Client: What is the target, and where does the binder sit?

Consultant: It is SecB from Pseudobutyrivibrio, a subunit of the preprotein translocase. The site is mainly two helical stretches, beside a loop and strand. The structures and binding effects we discuss all come from computation, not measurement.

Client: The binder is a nanobody, with numbering sequential along each chain.

Target: MNLNEITAGIELLGNNINKLVIKNSLVNFADAKEKRIDFCINKPRFEKDEDGLMGQIEIEFKIDLINSEEQKCHMEIALEGAFVPSGDIDEEQFEQLVMVNGAAALVSIARGKIEAISGNVLNSGKIVIPFINVLEYYKEASMK

Starting binder: EVQLVESGGGLVQAGGSLRLSCVASGINKNILLYAWYRQPPGNERDWVATIIFSNPDYADSVKGRFTVSRDNAKNTLYLQMNSLEPEDTATYYCWDMLSDIWGQGTLVTVSS

Round one changes the binder's Met97 to Val. What happens?

Consultant: Met97, in CDR3, rests against the target's Ala141 and Ser142. The variant is predicted to bind far better and becomes the best design so far. Valine keeps both contacts, while CDR1 shifts: Asn28 reaches the target's Lys43 and Leu32 its Phe46, though a few other contacts lapse. A compact, less flexible side chain may seat the binder better against these small residues.

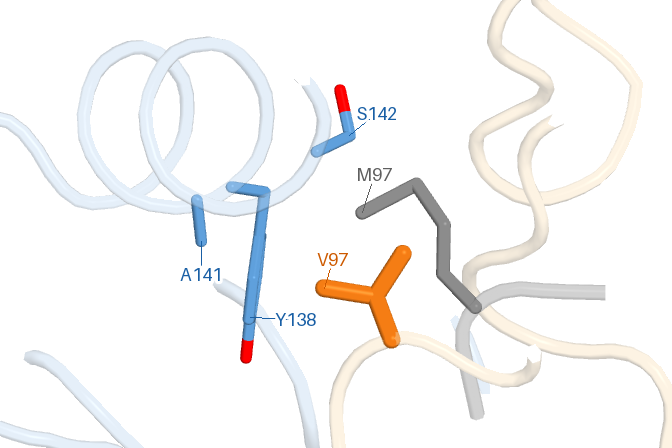
Met97 to Val near the target's Tyr138, Ala141 and Ser142, with the old side chain gray, the new one orange and target residues blue. These views use one predicted model apiece and draw its polar contacts as dashes; some don't hold up in repeat predictions, and the text doesn't count them.

Client: What about Leu32 to Gln with Leu33 to Glu?

Consultant: In CDR1, Leu32 lies against the target's Pro44, Phe46, Glu95 and Met99, and Leu33 against its Tyr138. Computed binding goes down. Gln32 hydrogen-bonds to Glu95 and keeps Met99, but leaves Pro44 and Phe46. Glu33 still meets Tyr138, though a charge probably suits that ring less than leucine does.

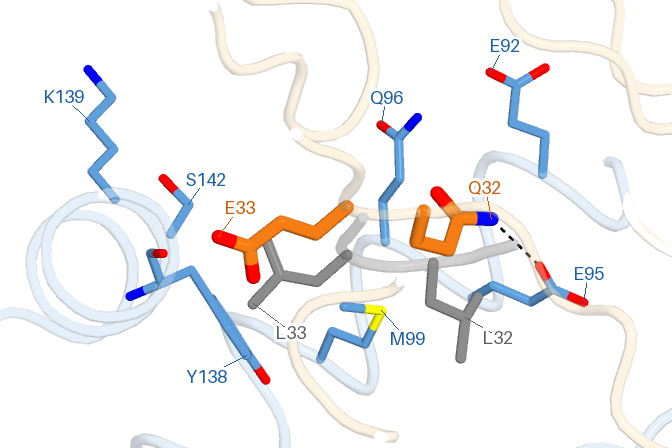
Leu32 to Gln and Leu33 to Glu, near the target's Glu95, Met99 and Tyr138.

Client: And Phe53 to Tyr?

Consultant: Phe53, in CDR2, sits on the target's Gln96, Met99 and Val100. With tyrosine, the design is predicted to bind worse. The new residue hydrogen-bonds to the Gln96 backbone and touches Glu92, but leaves Met99 and Val100, and the binder's Arg70 loses its salt bridge to Glu92. The hydroxyl seems to draw the ring off a hydrophobic patch.

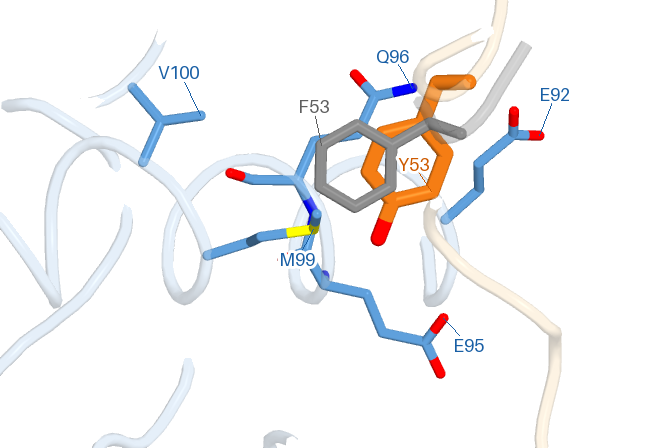
Phe53 to Tyr, near the target's Glu92, Gln96, Met99 and Val100.

Client: Round four combines Asn28 to Thr and Val97 to Pro.

Consultant: Asn28 touches the target's Arg45 and Lys43, with a backbone hydrogen bond to the latter, while Val97 meets Ala141 and Ser142. Computed binding drops sharply. Proline retains valine's contacts, but Thr28 only grazes Phe46. Losing that CDR1 anchor may be the cost, although proline could also strain CDR3.

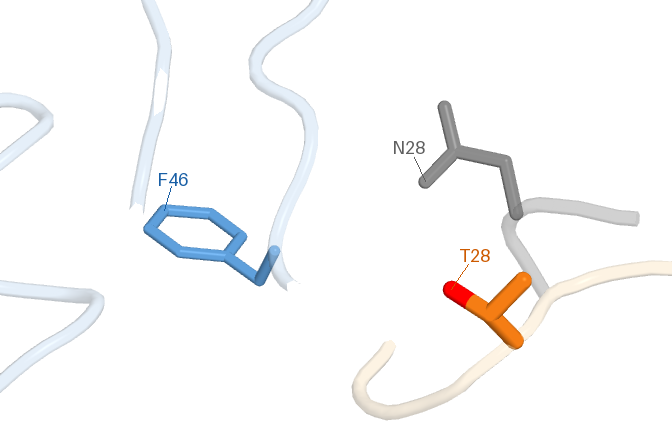
Asn28 to Thr near the target's Phe46, with the old binder laid onto the new pose.

Client: How do Leu32 to Tyr, Thr50 to Leu and Ser54 to Asn fare?

Consultant: Leu32 spans the target's Pro44, Phe46, Glu95 and Met99, Thr50 hydrogen-bonds to its Ser142, and Ser54 has no lasting contact. This combination is predicted to bind worse. Tyr32 bonds to Glu95 but leaves Pro44 and Phe46. Leu50 touches Ser142 and Met143 without the hydrogen bond, and Asn54 only brushes Glu92. Either loss could be responsible.

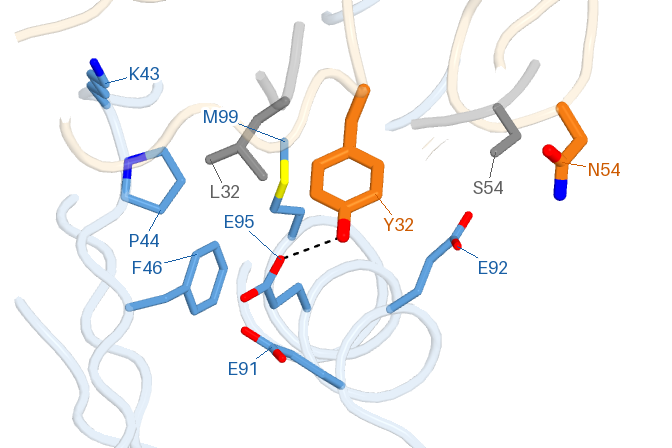
Leu32 to Tyr and Ser54 to Asn, near the target's Phe46, Glu92, Glu95 and Met99.

Client: Take Ala35 to Leu with Asp96 to Tyr.

Consultant: Ala35 just grazes the target's Ser142, and Asp96 forms a salt bridge with its Lys43. Computed binding goes down steeply, and no reliable pose emerges. Tyrosine cannot supply the negative charge and leucine may crowd a small space, but both explanations are guesses.

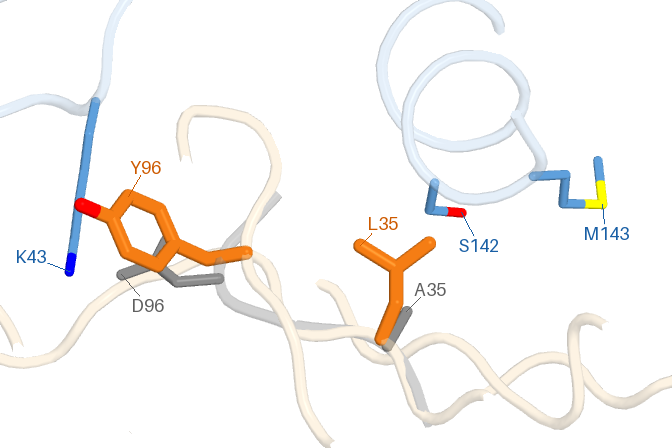
Asp96 to Tyr and Ala35 to Leu, laid onto the earlier design's pose near the target's Lys43, Ser142 and Met143.

Client: What of Leu33 to Ile, Asp96 to Glu and Leu98 to Asp?

Consultant: Leu33 touches the target's Tyr138, Asp96 pairs with its Lys43, and Leu98 contacts both. The result is predicted to bind much worse. Ile33 adds Met99, but Glu96 makes no stable contact, Asp98 keeps only Lys43, and Asn28 loses its hold on that lysine. Charge alone appears insufficient; the acid probably needs the right length and position.

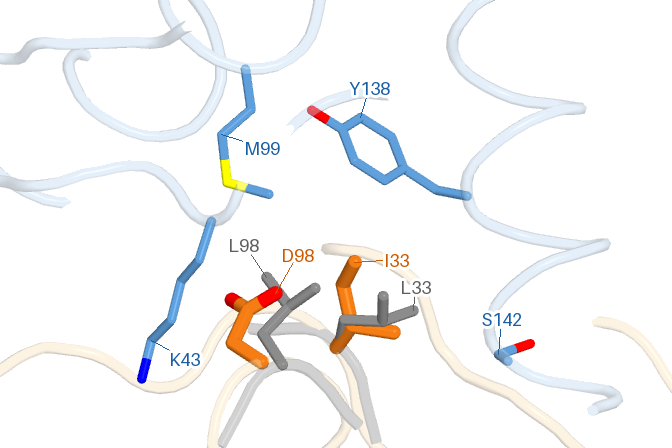
Leu98 to Asp and Leu33 to Ile near the target's Lys43, Met99 and Tyr138, with the old binder laid onto the new pose.

Client: Round eight has Leu98 to Ile, Ser99 to Thr and Asp100 to Met.

Consultant: Of these CDR3 residues, Leu98 lies against the target's Lys43 and Tyr138, Ser99 skims Lys43, and Asp100 makes no steady contact. Computed binding falls a long way, and the model cannot place the binder with confidence. Two side chains that branch next to the backbone might reshape the loop, but no single mutation can be blamed.

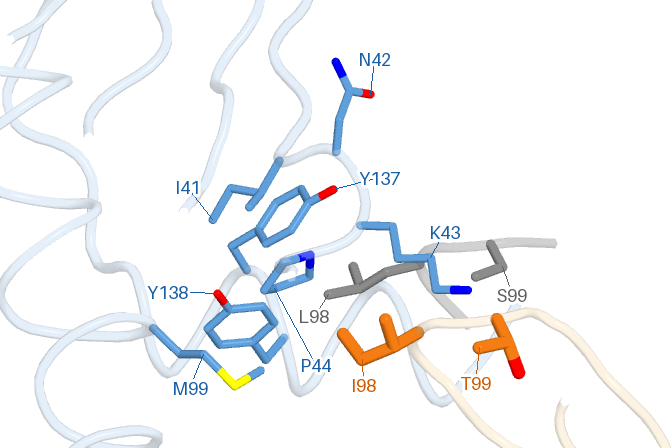
Leu98 to Ile and Ser99 to Thr, near the target's Lys43, Pro44 and Tyr138.

Client: And Leu32 to Ala alone?

Consultant: Leu32 still contacts the target's Pro44, Phe46, Glu95 and Met99. Alanine is predicted to bind worse. It reaches only Met99, and the binder's Asn30 loses its hydrogen bond to Glu95. A methyl group presumably gives up packing while offering no polar contact in return.

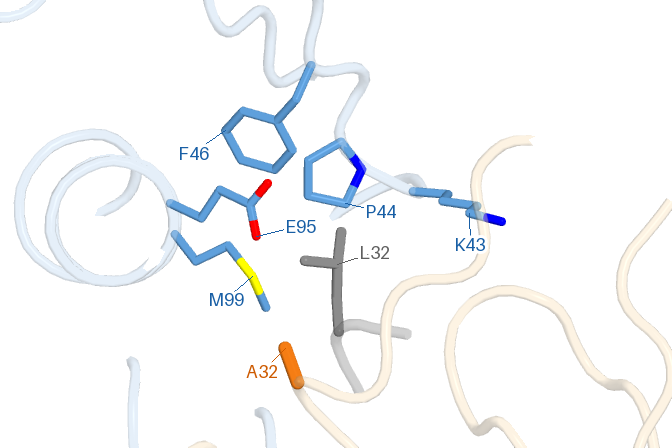
Leu32 to Ala, near the target's Pro44, Phe46, Glu95 and Met99.

Client: Suppose we make Leu32 to Tyr, Leu33 to Gln and Trp95 to Arg.

Consultant: The leucines cover the target's surface from Pro44 and Phe46 across Met99 to Tyr138, and Trp95 leans on its Ser142. Computed binding goes far down, with no trustworthy pose. Three hydrophobic side chains become more polar at once, which may weaken the packing or the nanobody's own structure.

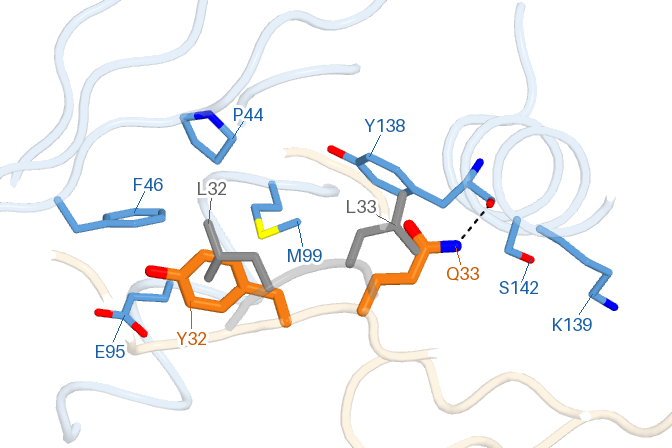
Leu32 to Tyr and Leu33 to Gln, near the target's Phe46, Glu95, Met99 and Tyr138.

Client: Round eleven is Asn30 to Gly, Leu32 to Phe and Ile52 to Leu.

Consultant: Asn30 hydrogen-bonds to the target's Glu95, Leu32 fills the space around its Phe46 and Met99, and Ile52 touches its Tyr138. This variant is predicted to bind better and is now the best design so far. The Gly30 backbone bonds to Lys43, Phe32 adds Lys43 to leucine's contacts, and Leu52 stays on Tyr138. The binder's Asn72 loses its bond to Glu92. A flexible glycine and a broader ring may fit CDR1 more closely, though the credit cannot be divided.

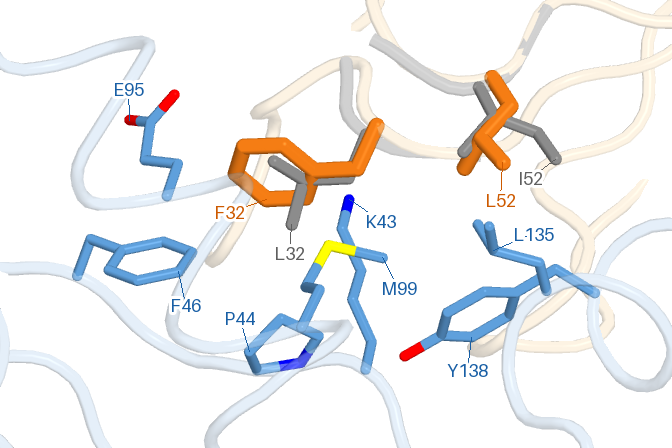
Leu32 to Phe and Ile52 to Leu, near the target's Lys43, Phe46, Met99 and Tyr138.

Client: What does Asn28 to Thr do by itself?

Consultant: Asn28 now hydrogen-bonds to the target's Lys43 through its own backbone, and also to the backbone of Pro44. Computed binding goes down. Thr28 holds no lasting contact, Gly30 loses Lys43, and Phe32 loses Lys43 and Pro44. Asparagine therefore seems to position its neighbours as well as itself.

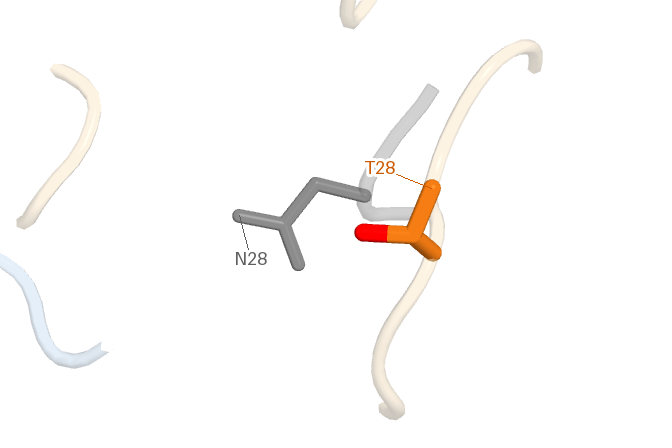
Asn28 to Thr, with the old binder laid onto the new pose and no target residue close enough to draw.

Client: And Asn28 to His with Gly30 to Phe?

Consultant: Both old residues hydrogen-bond to the target's Lys43, and Asn28 also to Pro44. The pair is predicted to bind far worse. His28 bonds to the Phe46 backbone and touches Glu47. Phe30 lands on Pro44 and Phe46, while Phe32 loses those two and Lys43. The added bulk appears to displace existing packing.

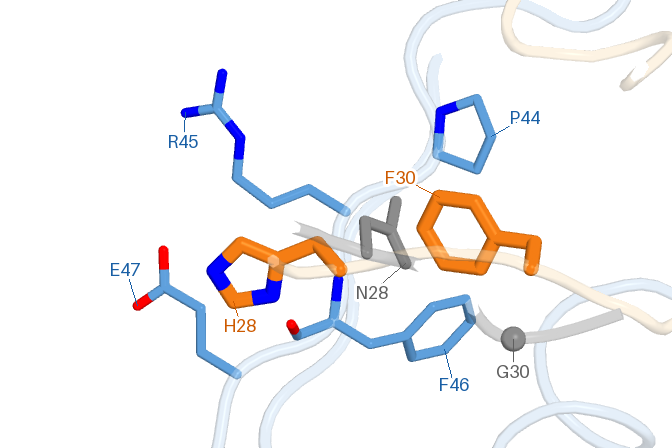
Asn28 to His and Gly30 to Phe near the target's Pro44, Phe46 and Glu47, with the old binder laid onto the new pose.

Client: What about Leu33 to Phe?

Consultant: Leu33 rests on the target's Tyr138. This single mutation sends computed binding sharply down and leaves no dependable pose. The rigid ring may be too large for the space beside Tyr138, but there are no contacts to confirm that.

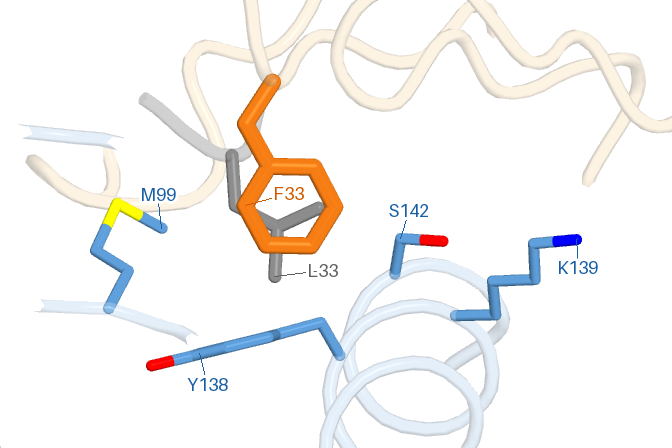
Leu33 to Phe, near the target's Met99, Tyr138, Lys139 and Ser142.

Client: Round fifteen pairs Phe32 to Tyr with Ser99 to Asn.

Consultant: Phe32 contacts the target's Lys43, Pro44, Phe46, Glu95 and Met99, and Ser99 only brushes Lys43. The design is predicted to bind worse. Asn99 hydrogen-bonds to Lys43, but Asn28 lets go of Lys43 and Pro44. Tyr32 bonds to Glu95 and moves toward Glu92 and Gln96. As in round five, the large polar ring seems to favor the helix at the expense of Pro44 and Phe46.

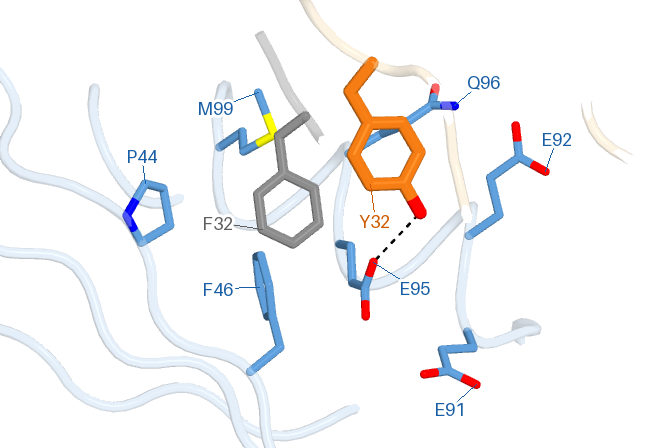
Phe32 to Tyr, near the target's Pro44, Phe46, Glu92, Glu95 and Met99.

Client: How about Lys29 to Gly with Phe32 to Asn?

Consultant: Lys29 hardly touches the target's Lys43, while Phe32 has those same broad contacts. Computed binding goes up, making this the best design so far. Asn32 hydrogen-bonds to Glu95 and touches Met99, and Gly29 skims Phe46 and Glu95. Asn28 moves from Lys43 and Pro44 to Arg45 and Phe46, bonding to the Phe46 backbone. Gln32 made the same contacts as Asn32 in round two, so those alone don't explain the gain. Glycine may let CDR1 settle differently, with Asn28 taking over Phe46.

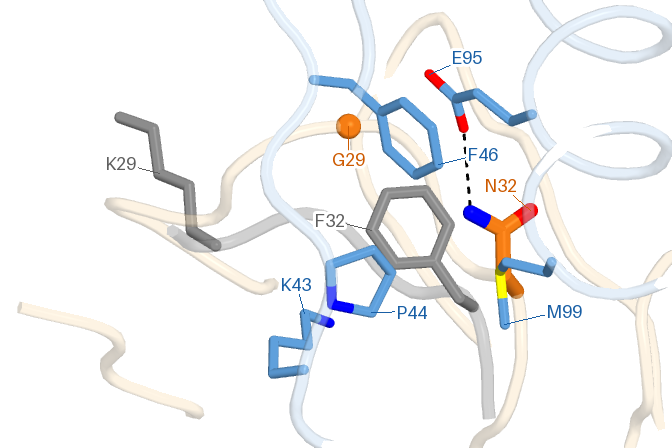
Phe32 to Asn and Lys29 to Gly, near the target's Lys43, Phe46, Glu95 and Met99.

Client: And Asn32 to Leu, Leu52 to Tyr and Ser99 to Val?

Consultant: Asn32 holds the target's Glu95 and Met99, Leu52 meets its Tyr138, and Ser99 grazes its Lys43. Together these are predicted to bind much worse. Leu32 makes only glancing contacts, Tyr52 shifts to Leu135 and Lys139, and Val99 touches Lys43. Asn28 loses Arg45 and Phe46. Leucine may no longer suit the rearranged CDR1, or the bulkier Tyr52 may tilt the binder.

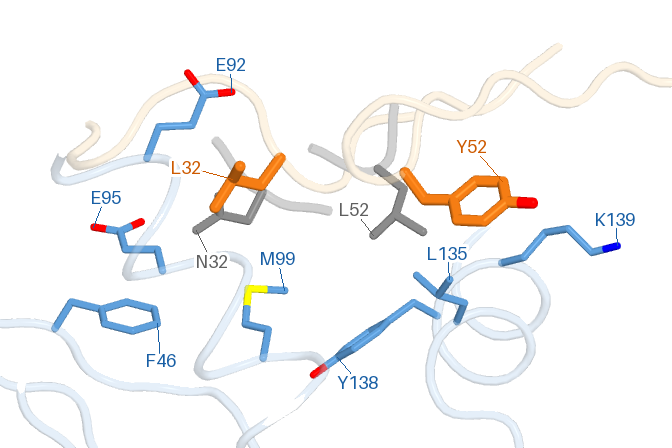
Asn32 to Leu and Leu52 to Tyr, near the target's Glu95, Met99, Leu135, Tyr138 and Lys139.

Client: Which design comes out on top?

Consultant: The one from round sixteen, predicted to bind far better than the start. It carries Lys29 to Gly, Asn30 to Gly, Leu32 to Asn, Ile52 to Leu and Met97 to Val.

Final binder: EVQLVESGGGLVQAGGSLRLSCVASGINGGINLYAWYRQPPGNERDWVATILFSNPDYADSVKGRFTVSRDNAKNTLYLQMNSLEPEDTATYYCWDVLSDIWGQGTLVTVSS

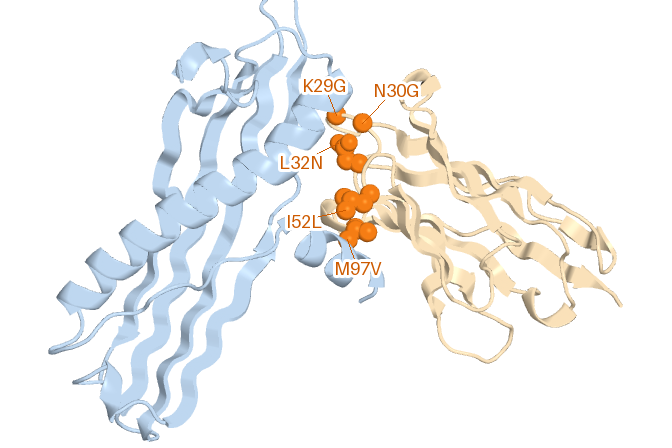
The final complex, with the target pale blue, the binder pale orange and side chains that differ from the start as orange spheres.

Client: So what does this target want from a binder?

Consultant: The predictions favor hydrophobic side chains of the right size along the helices: the binder's Val97 at the target's Ala141 and Ser142, Leu33, Leu52 and Leu98 around Tyr138, and Phe53 on Met99 and Val100. Trp95 and the framework's Trp47 cover the Ser142 to Lys144 end.

Polar contacts complete the modelled interface. The binder's Asp96 pairs with the target's Lys43, Arg70 and Asn72 with Glu92, and Tyr37 and Thr50 with Ser142. CDR1 does best with Asn28 reaching the Phe46 backbone, glycines at 29 and 30, and Asn32 bonding to Glu95, although the preference at 32 seems to depend on its neighbours.

Single mutations argue against Thr28, Phe33, Tyr53 and Ala32 in the binder. Less certainly, because they came in combinations, the predictions disfavor Tyr32, bulk at 30 or 52, and replacing Asp96 or Leu98.